Mutational analysis of a nanobody against a putative lysozyme

The target is a putative lysozyme: MSKYLISIEDSIKDILSTPIGSRVMLPQYGSRLFELIDRRVNDEFRADLSYFVIEAVQRWEKRVQIDEVKLISLRDHKLSFKILLTNGKEIGVEI

The starting nanobody, numbered sequentially along its chain, is: QVQLQESGGGLVQAGGSLRLSCAASGNTFRILAMGWYRQAPGKEREFVAAIFLQRGTLYADSVKGRFTISRDNAKNTVYLQMNSLKPEDTAVYYCASNRGDYWGQGTQVTVSS

Predicted starting complex, target first:
Amino acid sequence: MSKYLISIEDSIKDILSTPIGSRVMLPQYGSRLFELIDRRVNDEFRADLSYFVIEAVQRWEKRVQIDEVKLISLRDHKLSFKILLTNGKEIGVEI
Amino acid sequence: QVQLQESGGGLVQAGGSLRLSCAASGNTFRILAMGWYRQAPGKEREFVAAIFLQRGTLYADSVKGRFTISRDNAKNTVYLQMNSLKPEDTAVYYCASNRGDYWGQGTQVTVSS
């Protein structure tokens, strides 16, 4: 890597895969996505997914804004979704 | 620190339309999402629609194609346009910010057959 800064995509993945409270020195870092793992996939689930992703990324990754979050699947306790950024890039994430 | 004020409820015949409004005031800069929920007598509250800060919208399957959520950022107001209303849509409709950090007082929608 020619840069010493974490990429936007790696930063987003790190934020979203980190449960809030799990980092000793920064317990507010991360996301609430792990609240969704045992829930039924319904319309409220999809709304909460979008909210939790936008909340976490907007708080901790200031270089981008999110246009849309789309659920791909929830299988075998693996949550997969796609993030569309306002710059036109898409990021696939699995938690 | 955020007040939500709903309006636009009422009595309407099946097949008719209503438009609900939710005006947000106070410290609104932290609102990432606005949504509508409804609760019929004897039932649990259910999700109806949400609109997110940039552009995303989501709808419950039961209202998709009939209801439209929109917003006017200059007025800090979110709207729910309800078309092709059915008796099953009868409920108290609540506006909520950020999945329920703040709630409005509720507005009654009654759809007669």

Nothing is measured in the laboratory: the structures are predicted, and each effect is judged from the computed interface.

Once L32N/N98F is introduced, the starting design, which is the first baseline, is predicted to become a much weaker binder. Originally, binder L32 rests against target Y51 and E55, and binder N98 also meets Y51. The mutant cannot be placed reliably. Both mutations alter the surroundings of one tyrosine, but their effects cannot be separated.

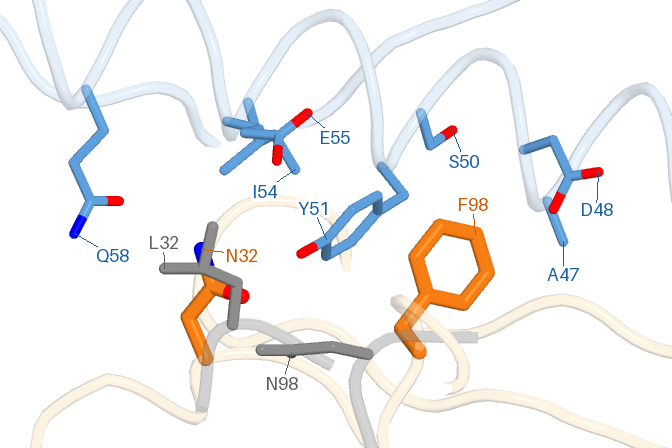
L32N/N98F is overlaid on the baseline pose near target Y51 and E55, with old side chains gray, new ones orange and target residues blue. Each close-up shows one of several predicted models, with close polar atoms joined by dashes; the discussion ignores those that don't recur across predictions.

In the R55E/N98T mutant, predicted recognition of the target is far poorer than in the baseline. Binder R55 had formed a salt bridge with target D67, and no dependable pose remains. Glutamate may repel that aspartate, although replacing binder N98 beside target Y51 could also be responsible.

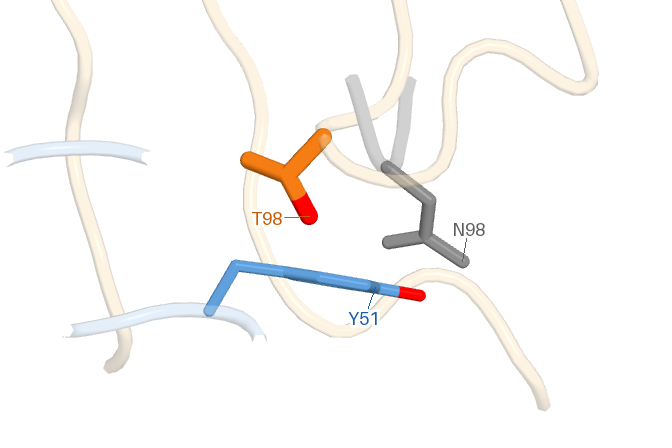
N98T is overlaid on the baseline pose beside target Y51.

The model suggests that L32K/Q54W leaves affinity lower than before. In the baseline, binder Q54 hydrogen-bonds to target Q65 and lies against I66. The mutant puts a bulky ring there and a charge in place of the binder's nonpolar L32. Either could be unfavorable, but the pose is too uncertain to tell.

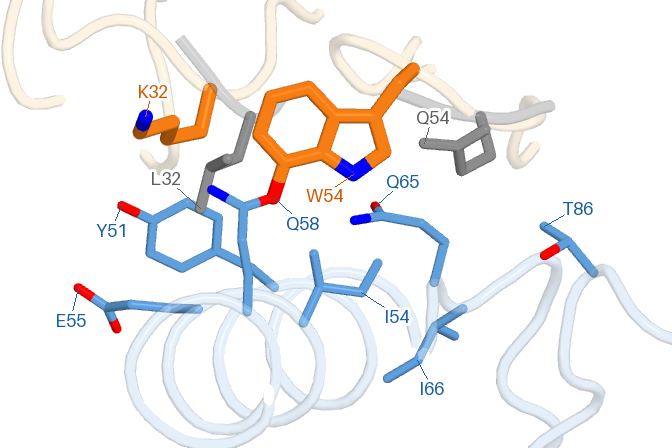
L32K/Q54W is shown with target Y51, E55, Q65 and I66.

With G56W in place, the binder is predicted to underperform the baseline. Glycine only grazes target D67, whereas tryptophan contacts target S50, I54, D67 and E68. Meanwhile, binder Q54 loses its hydrogen bond to target Q65, and binder R55 its packing against D67. The large ring apparently gains contact at its neighbors' expense.

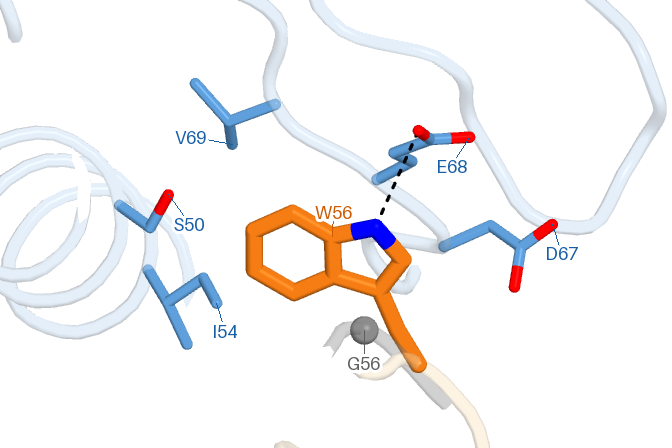
G56W is shown with target S50, I54, D67 and E68.

Once L32Y/L53F is introduced, modelled binding becomes neither appreciably tighter nor weaker, and the baseline is kept. Binder Y32 covers target Y51 and E55 as leucine did, while binder F53 gives up a marginal contact with target Q58. Binder N98 trades packing against Y51 for a backbone hydrogen bond, and the bond from binder Q54 to target Q65 disappears. These changes may offset one another.

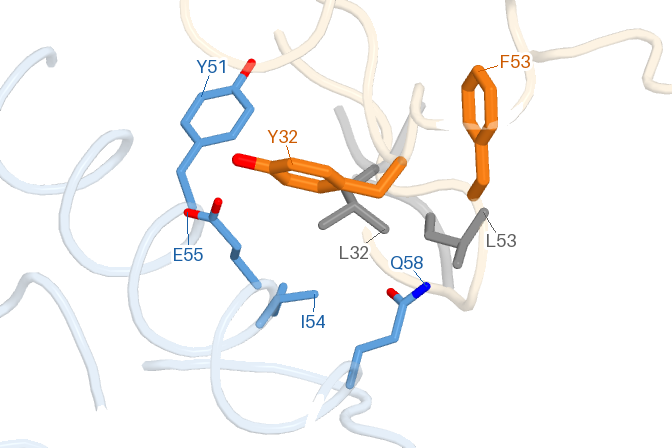
L32Y/L53F is shown with target Y51, E55 and Q58.

In the L32R/F52V mutant, computed recognition falls far below the baseline. Binder F52 normally lies against target S50, Y51 and I54, a helical surface that valine probably cannot cover as fully. Arginine also brings charge to a nonpolar position. With no reliable pose, both explanations remain tentative.

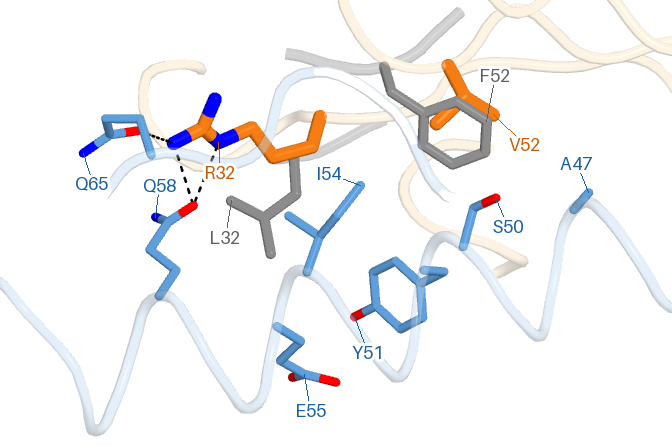
L32R/F52V is shown with target S50, Y51, I54 and E55.

The model suggests that L53I/R99E leaves affinity far lower than before. Binder L53 hardly reaches the target, but binder R99 forms a salt bridge with target D48 and lies along target Y51 and F52. Nearby target R32 and R39 might seem to suit glutamate, yet the mutant finds no convincing pose. Repulsion from D48 is a plausible cause, though R99E is not tested alone.

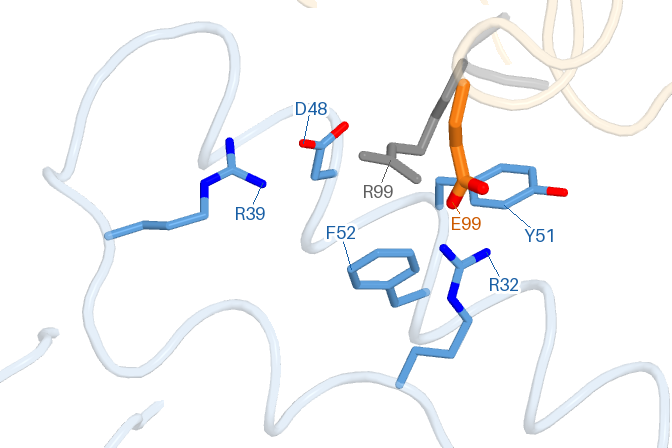
R99E is overlaid on the baseline pose among target R32, R39, D48, Y51 and F52.

With L32I/G56L in place, the binder is predicted to outperform the baseline, and both mutations are carried forward. Binder I32 retains target Y51 and E55 and adds I54, while binder L56 reaches target E68. Either gain in packing could contribute. Binder R55 loses its contact with target D67, including the salt bridge, so that pairing appears dispensable.

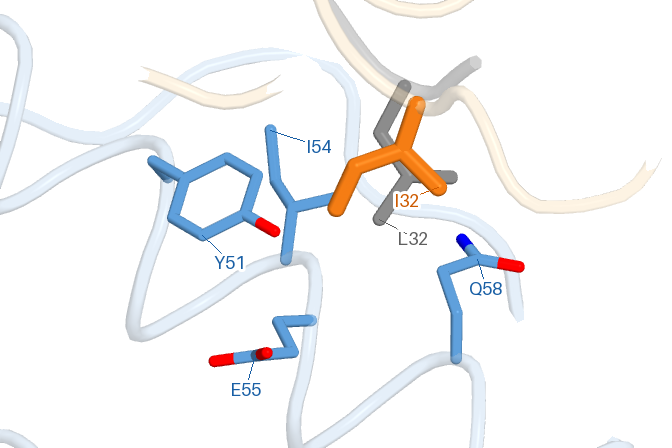
L32I is shown with target Y51, I54 and E55.

Once I32T is introduced, the nanobody is expected to become a much weaker binder. Threonine gives up target Y51, I54 and E55 and merely brushes Q58. Binder N98 also loses its packing against Y51, and the return of the salt bridge from binder R55 to target D67 does not compensate. Since both side chains are beta-branched, the loss of nonpolar surface is the likely cause.

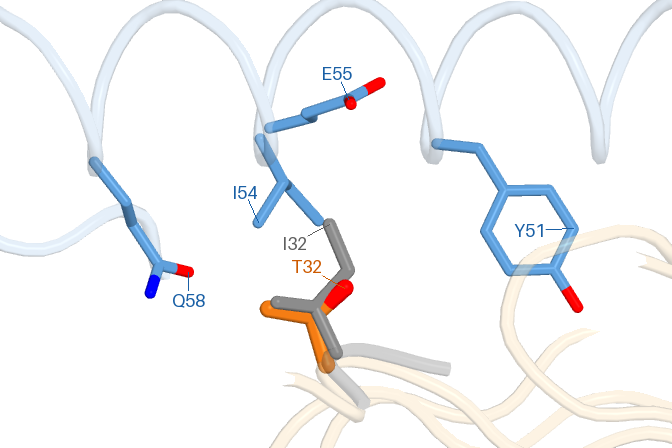
I32T is shown with target Y51, I54, E55 and Q58.

In the F52W/R55F mutant, predicted recognition is far poorer than in the baseline. Binder W52 meets target S50, Y51 and I54 just as phenylalanine does, and binder position 55 has no stable contact before or after. The contacts do not explain the loss.

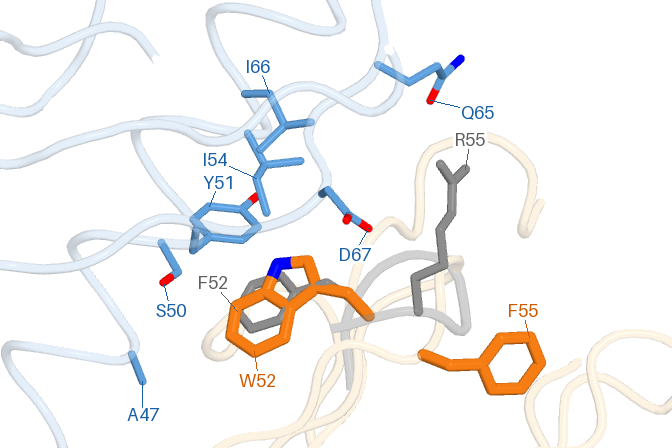
F52W/R55F is shown with target S50, Y51, I54 and D67.

The model suggests that L56R/L58E leaves affinity much lower than before. In the baseline, binder L56 touches target E68, and the binder's framework residue L58 sits against target A47. The mutant's placement is uncertain. Arginine could in principle pair with E68, but a carboxylate is poorly suited to an alanine methyl group, and losing either leucine may matter.

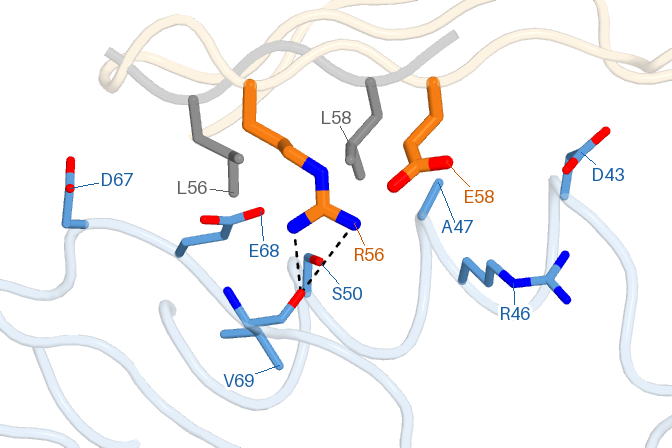
L56R/L58E is shown with target A47, D67 and E68.

With I32Y/R99Y in place, the binder is predicted to fall far short of the baseline. No trustworthy pose emerges. Tyrosine at binder position 99 cannot form the salt bridge with target D48. Because Y32 was tolerated earlier, R99Y is the likelier cause, although that comparison involves a different background.

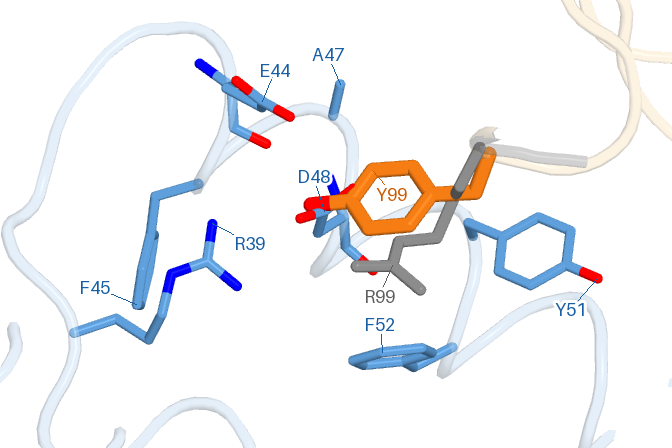
R99Y is overlaid on the baseline pose near target D48, Y51 and F52.

Once F29D/Q54N is introduced, the nanobody is predicted to become a tighter binder, and this mutant is the new baseline. Binder Q54 has by now no stable contact, whereas the shorter N54 hydrogen-bonds to the backbone of target I66. Binder D61 gains packing against target D43, and binder L56 loses target E68. Binder position 29 makes no lasting contact in either form, so the new bond is the more direct explanation, but F29D may also contribute.

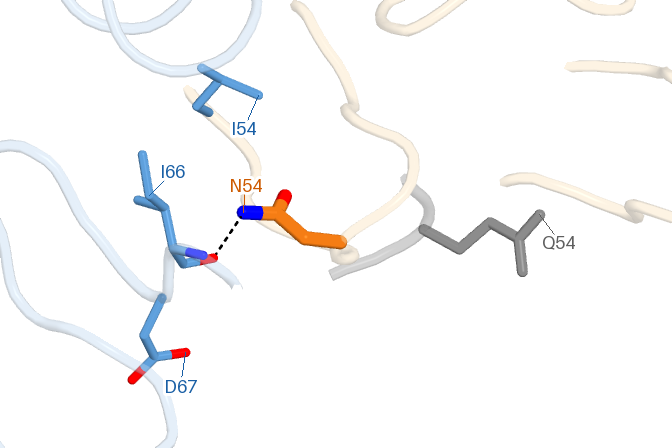
Q54N is shown near target I54, I66 and D67, with the previous binder overlaid on the new pose.

In the I32S/N98W mutant, modelled recognition is much poorer than in the baseline. Both original residues border target Y51, and the mutant cannot be positioned with confidence. Serine removes nonpolar surface, as threonine did, and tryptophan may crowd the tyrosine.

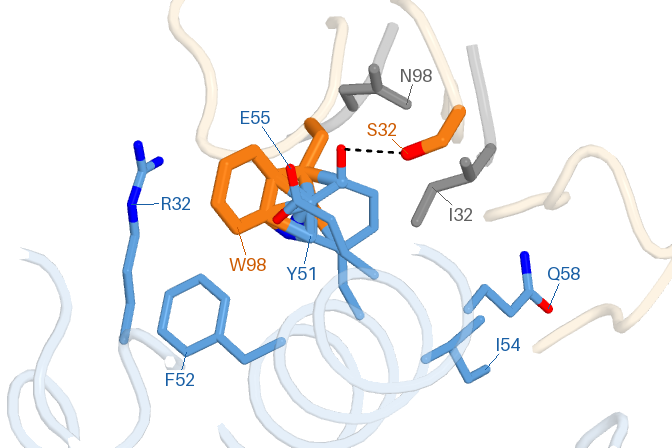
I32S/N98W is shown with target Y51, F52, I54 and E55.

The model suggests that A33S leaves affinity lower than before. Alanine and serine both touch target Y51, so the contacts offer no clear reason. One possibility is that the hydroxyl sheds water without finding a hydrogen-bond partner.

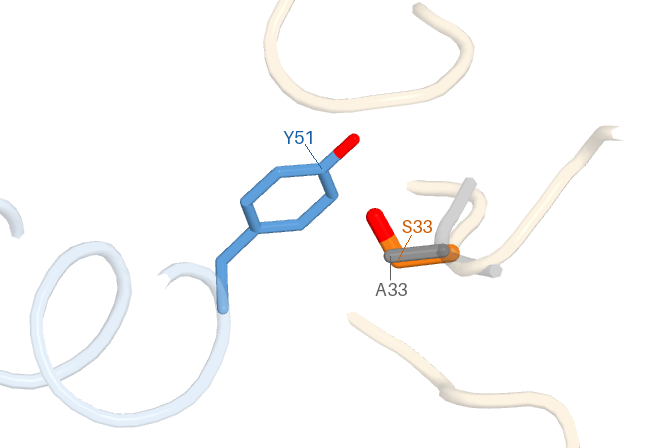
A33S is shown beside target Y51.

With L53N in place, the binder is predicted to outperform the baseline, and the mutation is retained. Leucine makes no persistent contact, whereas asparagine hydrogen-bonds to target Q58. Pairing with this polar side chain appears to outweigh the accompanying loss of contact between binder I32 and target I54.

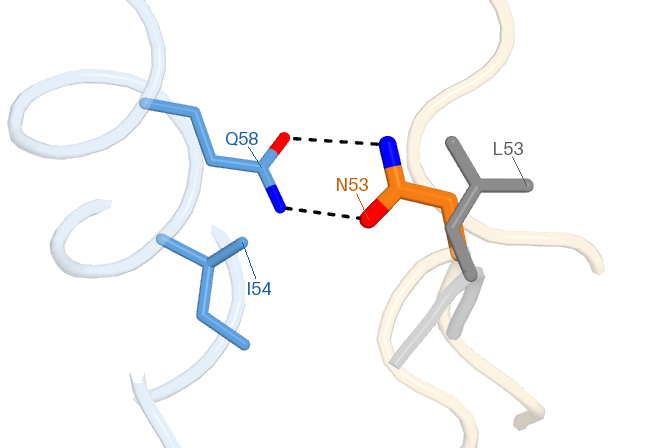
L53N is shown with target I54 and Q58.

Once I32V is introduced, predicted binding is about as tight as before, and the baseline keeps isoleucine. Valine preserves the contacts with target Y51 and E55. It is close to threonine in size and shape, which suggests that polarity, more than size, accounts for the earlier I32T loss.

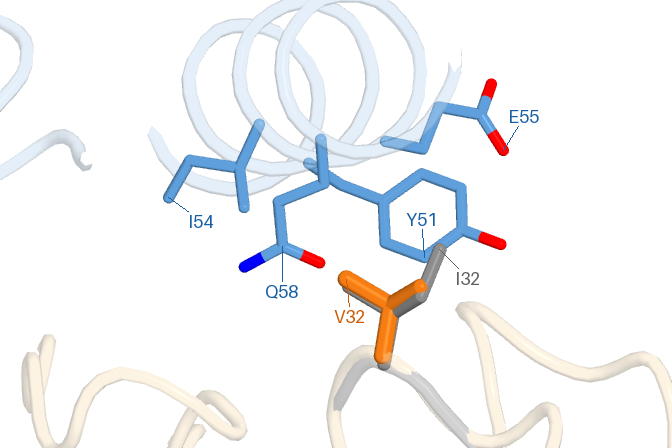
I32V is shown with target Y51 and E55.

The best design overall carries F29D/L32I/L53N/Q54N/G56L. Its interface is modelled with confidence, and it is predicted to bind far better than the starting nanobody. Its sequence is: QVQLQESGGGLVQAGGSLRLSCAASGNTDRIIAMGWYRQAPGKEREFVAAIFNNRLTLYADSVKGRFTISRDNAKNTVYLQMNSLKPEDTAVYYCASNRGDYWGQGTQVTVSS

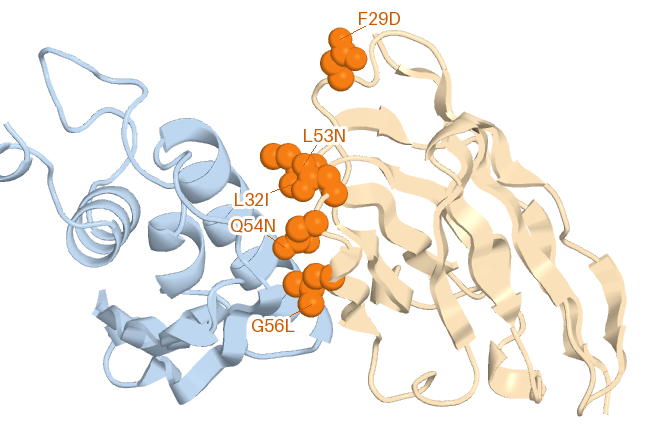
The final complex is shown with the target pale blue, the binder pale orange and the side chains that differ from the start as orange spheres.

Taken together, the predictions favor a binder that surrounds target Y51 using positions 32, 33, 52, 98 and 99. Position 32 needs nonpolar surface, with isoleucine and valine about equal, and position 33 prefers alanine to serine. Binder F52, N98 and R99, the last paired with target D48, are best retained, although the evidence comes only from double mutants. The binder's framework residues F47, L58, A60 and D61 extend the interface over target D43, E44 and A47.

In CDR2, the predictions favor asparagines at binder positions 53 and 54, which hydrogen-bond to target Q58 and the I66 backbone, and they accept leucine at 56. They do not require a salt bridge to target D67. They disfavor small polar residues at binder position 32 and tryptophan at 56. Less certainly, they also argue against charge at 32 or 58, a change of size at 52, and removal of the positive charge at 99.